# Designing a minibinder against FliW

FliW is a flagellar assembly factor, here from Campylobacter fetus subsp. fetus. The binding site spans several largely hydrophobic strands and the loops and helices around them.

Target sequence: MTFSVKSPILGFEGIKNVEITKIDDFFVKMQDKDGDTSFTMINPYSLRNYEFDIPTYYQDLMQISDKSELQVYNMLVISSPIEESSVNFMAPIVCNTTNMTLSQVILDPVNYPQYSQAEKISTLLKKK

Starting 81-residue minibinder: GPESELERVADSLREVIRADLLLVIENPHYRLIAYMEDGSRKELKKNDDDSFSLDGVPVPSPDNVDNLPEDLVHLAVVYER

Predicted complex (target, then binder):
């Protein structure tokens, strides 16, 4: 599926059109469609309950309505050892599959004290 | 249980990284870019003697992904046209 980027992805601000391809139950590949860069993201719903309201700014950018079909992915923080890798839950990638738009949504930490920029996968799977 | 699922996630991530590394090894048009905690970008390269370097600084072979630098936060594959 190919998405138009409406709010930039931190670290990848030049990427404007992306293809997302499923690797497995945990990971997806994001491919810059206009360039040659690809990277891996994680499916948060394989790890935890993950709920947030999308701020109005992003809803307007992506024309989100009650009928919109959404997918959510998160950026990895790779660690050594790899079992200590973590996930940034404060900046989800939200994909509107109804109109093929995408944004990285920056969550307000005041409203989401339960999420962090680097939550270890090992910790999440213990709680699950 | 949770340890088994963690092992499955870790194994999957190892395979993703190995696949990216193989692209770089097998095709000189691919580069593997490491994103560091400080926001810098460094190229992970396999040398002619099968050793590895990160922007010219020797690093352990990433065929054990636990040998990746501690301040590495993300990897991206870049194809040079």
């Amino acid at each position: 599926m190919t998405f138009s980027v409406k709010s930039p992805i931190l670290g990848f601000e030049g990427i404007k059109n992306v293809e997302i391809t499923k690797i497995d139950d945990f990971f997806v590949k994001m491919q810059d469609k206009d360039g040659d860069t690809s990277f891996t993201m994680i499916n948060p719903y394989s790890l935890r309950n993950y709920e947030f309201d999308i701020p109005t700014y992003y809803q307007d950018l992506m024309q989100i309505s009650d009928k919109s079909e959404l997918q959510v992915y998160n950026m990895l923080v790779i660690s050594s050892p790899i079992e200590e890798s973590s996930v940034n839950f404060m900046a989800p990638i939200v994909c509107n599959t109804t109109n093929m738009t995408l944004s990285q949504v920056i969550l307000d930490p005041v409203n989401y004290p339960q999420y962090s920029q680097a939550e270890k996968i090992s910790t999440l799977l213990k709680k699950k | 249980g949770p340890e088994s699922e963690l092992e499955r996630v870790a194994d999957s991530l190892r395979e993703v990284i190995r696949a990216d590394l193989l692209l770089v090894i097998e095709n000189p048009h691919y580069r593997l870019i490491a994103y560091m905690e400080d926001g810098s970008r460094k190229e992970l390269k396999k040398n002619d003697d099968d050793s590895f370097s990160l922007d010219g600084v020797p690093v352990p072979s990433p065929d054990n992904v636990d040998n990746l630098p501690e301040d590495l936060v993300h990897l991206a594959v870049v194809y040079e046209r």

All structures and outcomes here are computed predictions, and no binding has been measured. Each round mutates the current lead, the best design so far. Residues belong to the binder unless marked as the target's.

## 1. Val73→Phe

With Val73→Phe, predicted affinity is roughly preserved. In strand 6, which pairs with the target, either side chain touches target Val77. The backbone hydrogen bond to target Ile78 gives way to bonds from Asp71 and Leu72, apparently an even exchange. Valine stays.

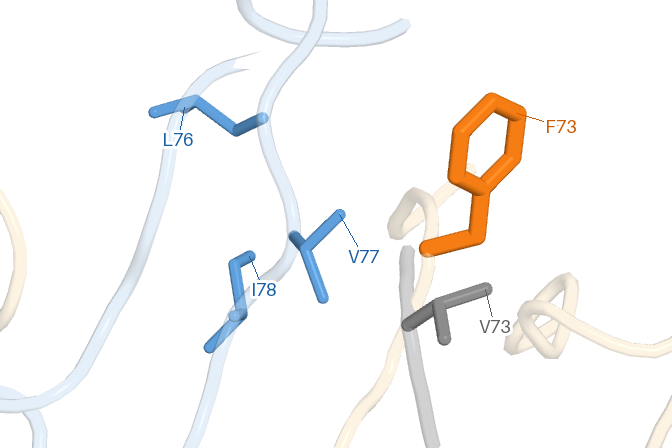
Val73→Phe beside target Leu76, Val77 and Ile78, with the old side chain gray, the new one orange and target residues blue. Dashes in these pictures mark polar contacts in a single prediction; the discussion ignores those that don't recur across predictions.

## 2. Val73→Gly

For predicted binding, Val73→Gly is beneficial, and it is kept. Glycine gives up target Val77 but retains the backbone bond to target Ile78, while Leu72 adds another. Together with the phenylalanine result, this suggests that backbone pairing matters more here than side-chain packing.

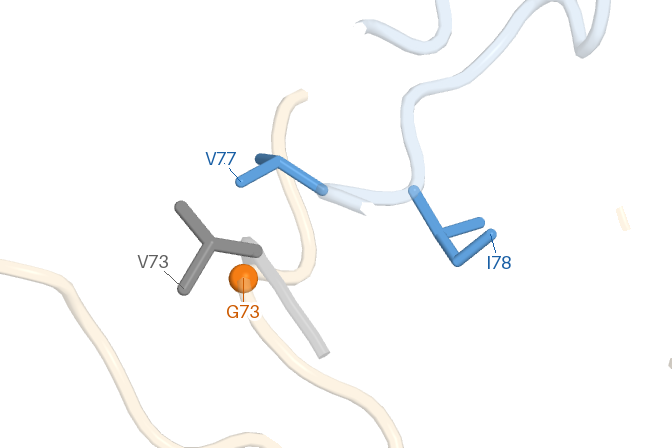
Val73→Gly beside target Val77 and Ile78.

## 3. Pro2→Ser

Judged against the current lead, Pro2→Ser confers slightly improved binding in the model and is carried forward. Near the N-terminus, proline only grazes target Leu125, whereas serine rests against target Lys128. Val9 also reaches target Leu47, so a more flexible terminus may help helix 1 settle.

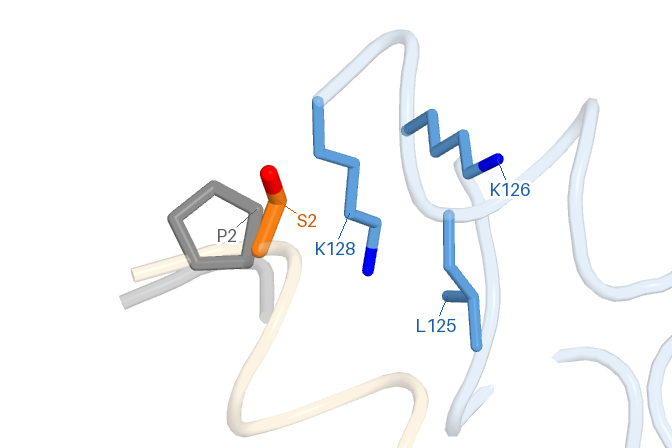
Pro2→Ser near target Leu125, Lys126 and Lys128.

## 4. Glu37→Lys, Asp50→Gly and His74→Met

If Glu37→Lys, Asp50→Gly and His74→Met go ahead, the current lead is predicted to remain by far the better binder. In strand 6, methionine keeps histidine's contacts with target Phe12 and Met75 but loses target Phe39. Loop position 37 loses a marginal contact with target Val77, and position 50 in strand 4 is outside the interface. No single mutation can be blamed.

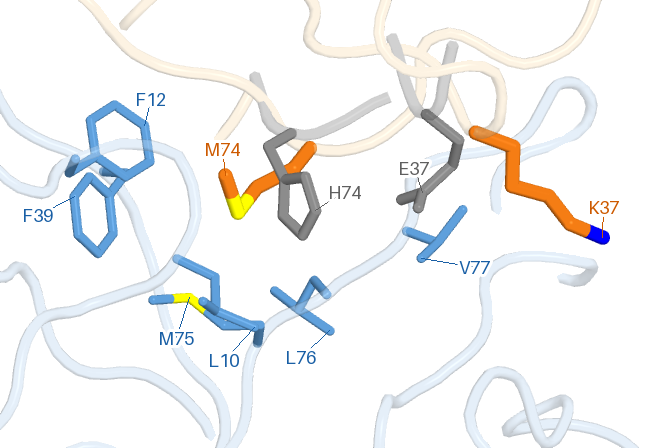
His74→Met and Glu37→Lys with target Phe12, Phe39, Met75 and Val77.

## 5. Arg8→Tyr, Asp20→Gln and Leu75→Phe

Where Arg8→Tyr, Asp20→Gln and Leu75→Phe are made, predicted affinity falls steeply, and none is kept. In the current lead, helix 1 sets Arg8 against target Phe26 and Asp20 in a salt bridge with target Lys29, while Leu75 in strand 6 meets target Ile78. The mutant cannot be placed reliably, so lost charge pairing and crowding are only possible causes.

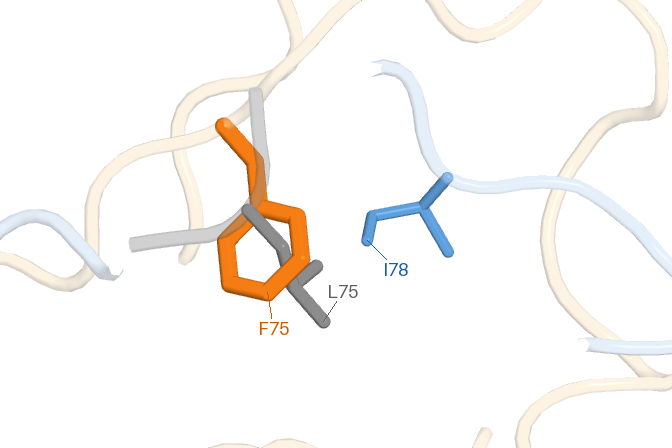
Leu75→Phe beside target Ile78.

## 6. Leu68→His

For modelled binding, Leu68→His is detrimental, so leucine stays. This loop position keeps its backbone hydrogen bond to target Ser80, but Glu70 loses its own, and Glu5 loses a salt bridge to target Lys128. The cost may therefore be indirect.

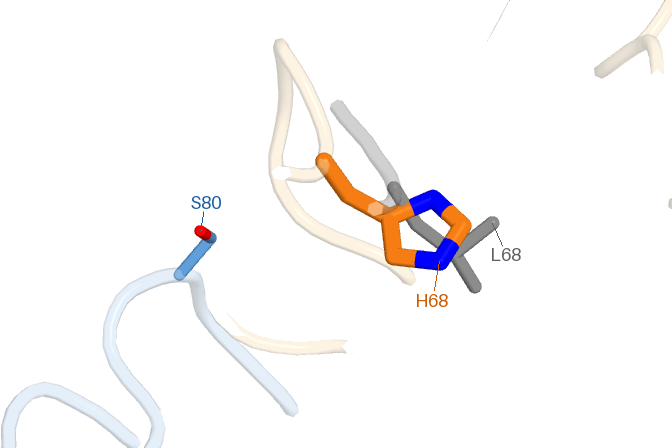
Leu68→His beside target Ser80.

## 7. Ala76→Leu

Against the current lead, Ala76→Leu confers slightly diminished predicted binding and is dropped. Alanine in strand 6 touches target Phe39, and leucine also reaches target Phe12 and Thr37. However, Asp66 loses its hydrogen bond to the backbone of target Ile82, suggesting that the extra bulk disturbs the fit elsewhere.

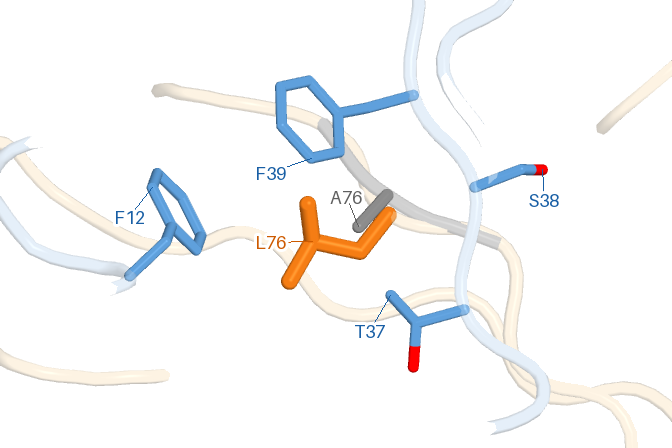
Ala76→Leu among target Phe12, Thr37, Ser38 and Phe39.

## 8. Val16→Ile, Lys45→Val and Pro60→Met

If Val16→Ile, Lys45→Val and Pro60→Met go ahead, the current lead is predicted to be outperformed, and all three are kept. In helix 1, isoleucine meets target Ile23, Phe27 and Thr40 as valine does, perhaps filling this mostly hydrophobic patch more fully. Position 45 in strand 3 stays out of contact, while Met60 in strand 5 now brushes target Ile78. Leu68 also gains packing against target Ile78 and Ser79. The credit cannot be assigned to any one mutation.

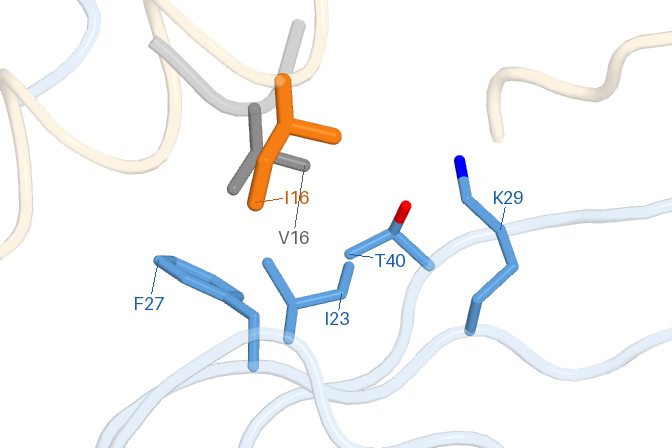
Val16→Ile among target Ile23, Phe27, Lys29 and Thr40.

## 9. His74→Gly

With His74→Gly, computed affinity holds about level, and histidine stays. In strand 6, histidine lies against target Phe12 and Met75 and hydrogen-bonds to the backbone of target Leu76. Glycine loses the packing but bonds to that same leucine through its backbone, which may be enough.

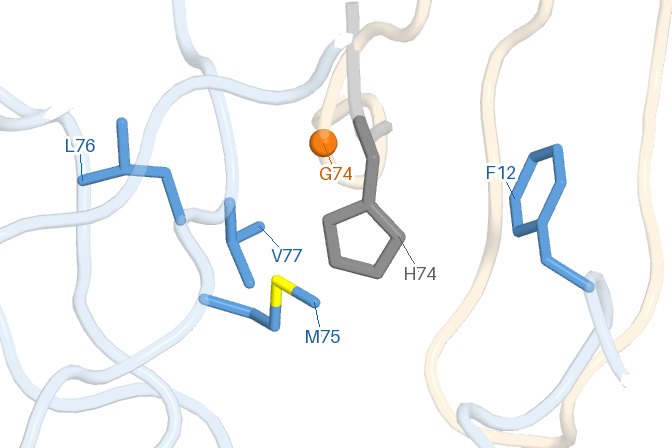
His74→Gly beside target Phe12, Met75 and Leu76.

## 10. His74→Leu

For predicted binding, His74→Leu is detrimental, and it is discarded. Leucine contacts target Phe12 and Phe39 but loses target Met75 and the bond to target Leu76. Histidine and glycine both make that bond in this background, so hydrophobic contact seems a poor substitute for it.

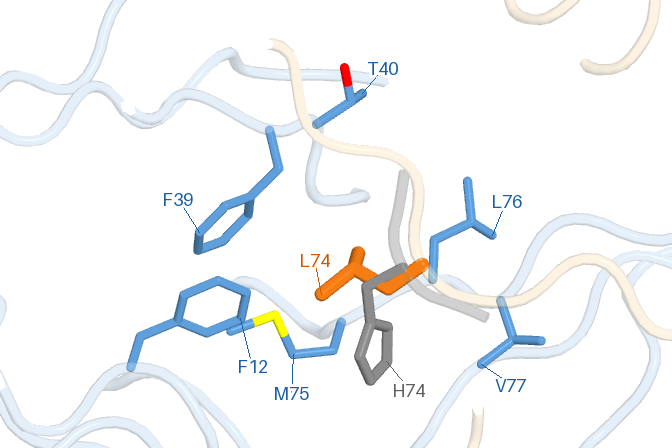
His74→Leu among target Phe12, Phe39, Met75 and Leu76.

## 11. Ser12→Ile, Leu13→Thr and Val65→Gln

Judged against the current lead, Ser12→Ile, Leu13→Thr and Val65→Gln confer greatly diminished predicted binding and are dropped. Beforehand, Ser12 in helix 1 hydrogen-bonds to target Asp24, Leu13 nestles among target Phe27, Leu76, Ile78 and Ile82, and loop residue Val65 touches target Ile82. No dependable complex emerges for the mutant. Losing the serine hydroxyl and putting polar groups on a hydrophobic surface could both contribute.

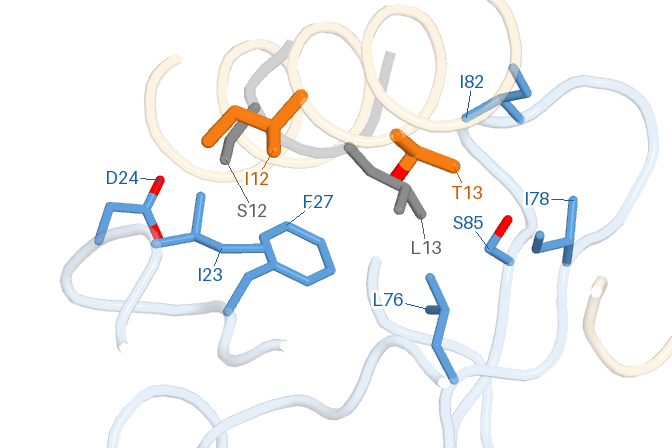
Leu13→Thr and Ser12→Ile with target Asp24, Phe27, Leu76, Ile78 and Ile82.

## 12. Gly1→Gln

If Gly1→Gln goes ahead, the current lead is expected to be roughly matched as a binder, so it stays. The terminal glycine only skims target Lys127, and glutamine finds no lasting partner, consistent with a position that contributes little.

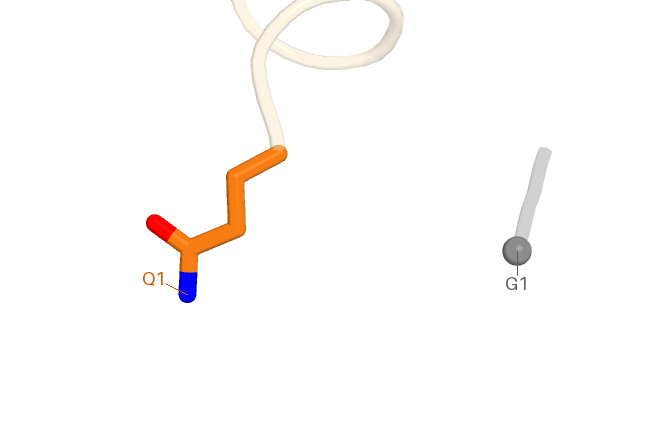
Gly1→Gln, with the old binder laid onto the new pose and no target residue near enough to draw.

## 13. Ile16→Tyr

Where Ile16→Tyr is made, predicted affinity drops sharply, and isoleucine stays. Tyrosine keeps target Ile23 and Phe27 and adds a hydrogen bond to target Asp24, but loses target Thr40. Leu6, Arg8 and Val9 also shed contacts, suggesting that the ring is too large and displaces helix 1.

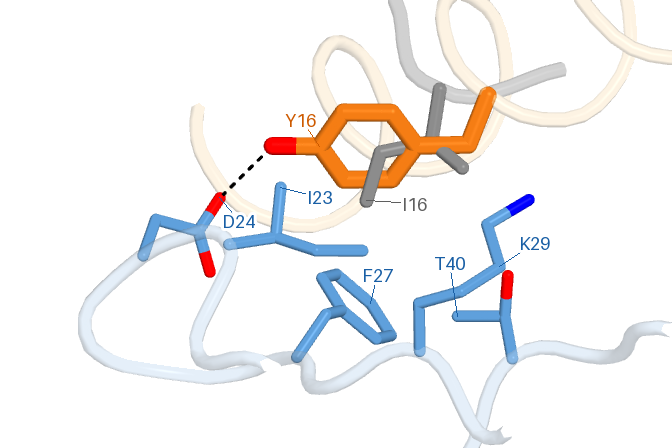
Ile16→Tyr among target Ile23, Asp24, Phe27 and Thr40.

## 14. Leu68→Thr, Asp71→Leu and Tyr79→Lys

For modelled binding, Leu68→Thr, Asp71→Leu and Tyr79→Lys are together detrimental, and none is kept. In the loop, position 68 stops packing against target Ile78 and Ser79, and position 71 keeps target Val77 but loses its hydrogen bond to target Ser79. Lys79 in strand 6 preserves tyrosine's contacts with target Asp36. The loop is a plausible source of the loss, though no mutation is isolated.

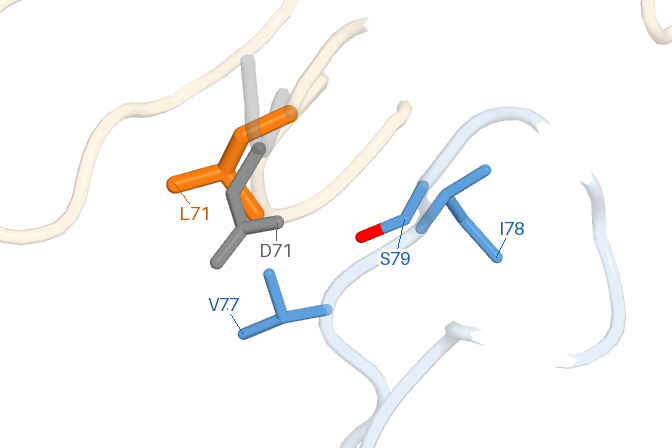
Asp71→Leu beside target Val77, Ile78 and Ser79.

## 15. Leu68→Gln

Against the current lead, Leu68→Gln confers essentially no change in predicted binding, and leucine stays. Glutamine loses the packing against target Ile78 and Ser79 but keeps the backbone bond to target Ser80. Asp66 and Glu70 gain bonds to that serine as Asn67 loses one, so the loop may compensate by rearranging.

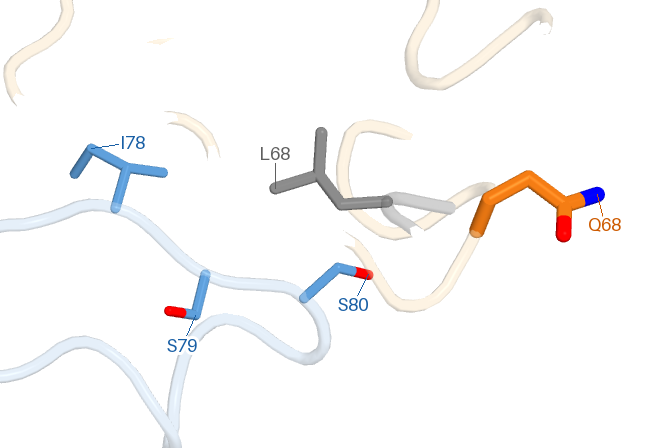
Leu68→Gln beside target Ile78, Ser79 and Ser80.

## 16. Leu75→Ser

If Leu75→Ser goes ahead, the current lead is predicted to remain much the better binder. Leucine in strand 6 only lightly touches target Ser38, Phe39, Thr40 and Ile78. Serine sits against target Phe39 and Thr40 and bonds to the latter's backbone, so local contacts do not explain the drop. Val65, Asp66 and Asn67 lose contacts, hinting that leucine supports the binder's own fold.

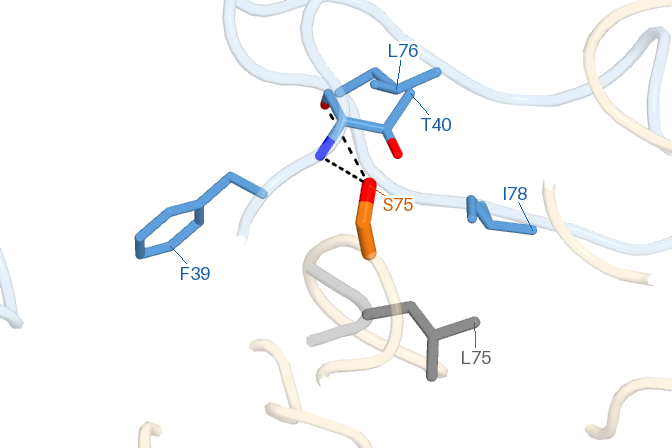
Leu75→Ser among target Phe39, Thr40, Leu76 and Ile78.

## The resulting design

The best design comes from round 8 and carries Pro2→Ser, Val16→Ile, Lys45→Val, Pro60→Met and Val73→Gly. It is predicted to bind far better than the start, with a confidently modelled interface.

Final sequence: GSESELERVADSLREIIRADLLLVIENPHYRLIAYMEDGSRKELVKNDDDSFSLDGVPVMSPDNVDNLPEDLGHLAVVYER

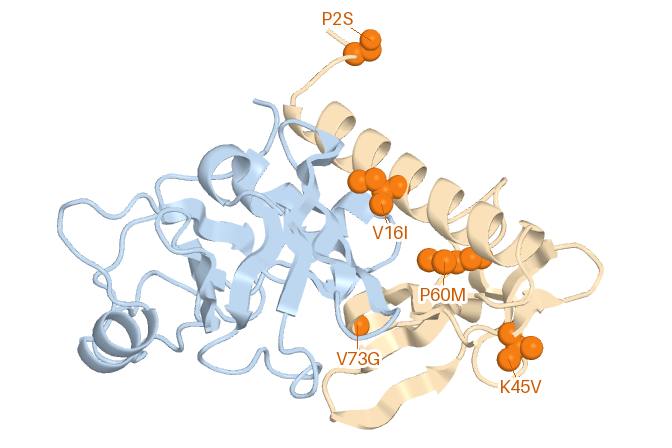
The final complex, with the target pale blue, the binder pale orange and the mutated side chains as orange spheres.

## What FliW wants from a binder

The predictions favor a helix with a hydrophobic face: Leu6 and Val9 against target Ile121 and Leu125, Leu13 among target Phe27, Leu76, Ile78 and Ile82, and a branched aliphatic residue such as isoleucine at 16. Polar contacts flank it, from Ser12, Arg14 and Asp20 to target Asp24, Glu83 and Lys29, respectively.

They also favor a strand that pairs its backbone with target Ile78, Ser38 and Asp36, with glycine at 73, leucine at 75, and histidine or glycine at 74 to bond with target Leu76. The preceding loop supplies backbone bonds to target Ser80.

The modelled results argue against tyrosine at 16, histidine at 68, leucine at 74, serine at 75 and, mildly, leucine at 76. An added local contact is of little predicted value when it unsettles the rest of the interface.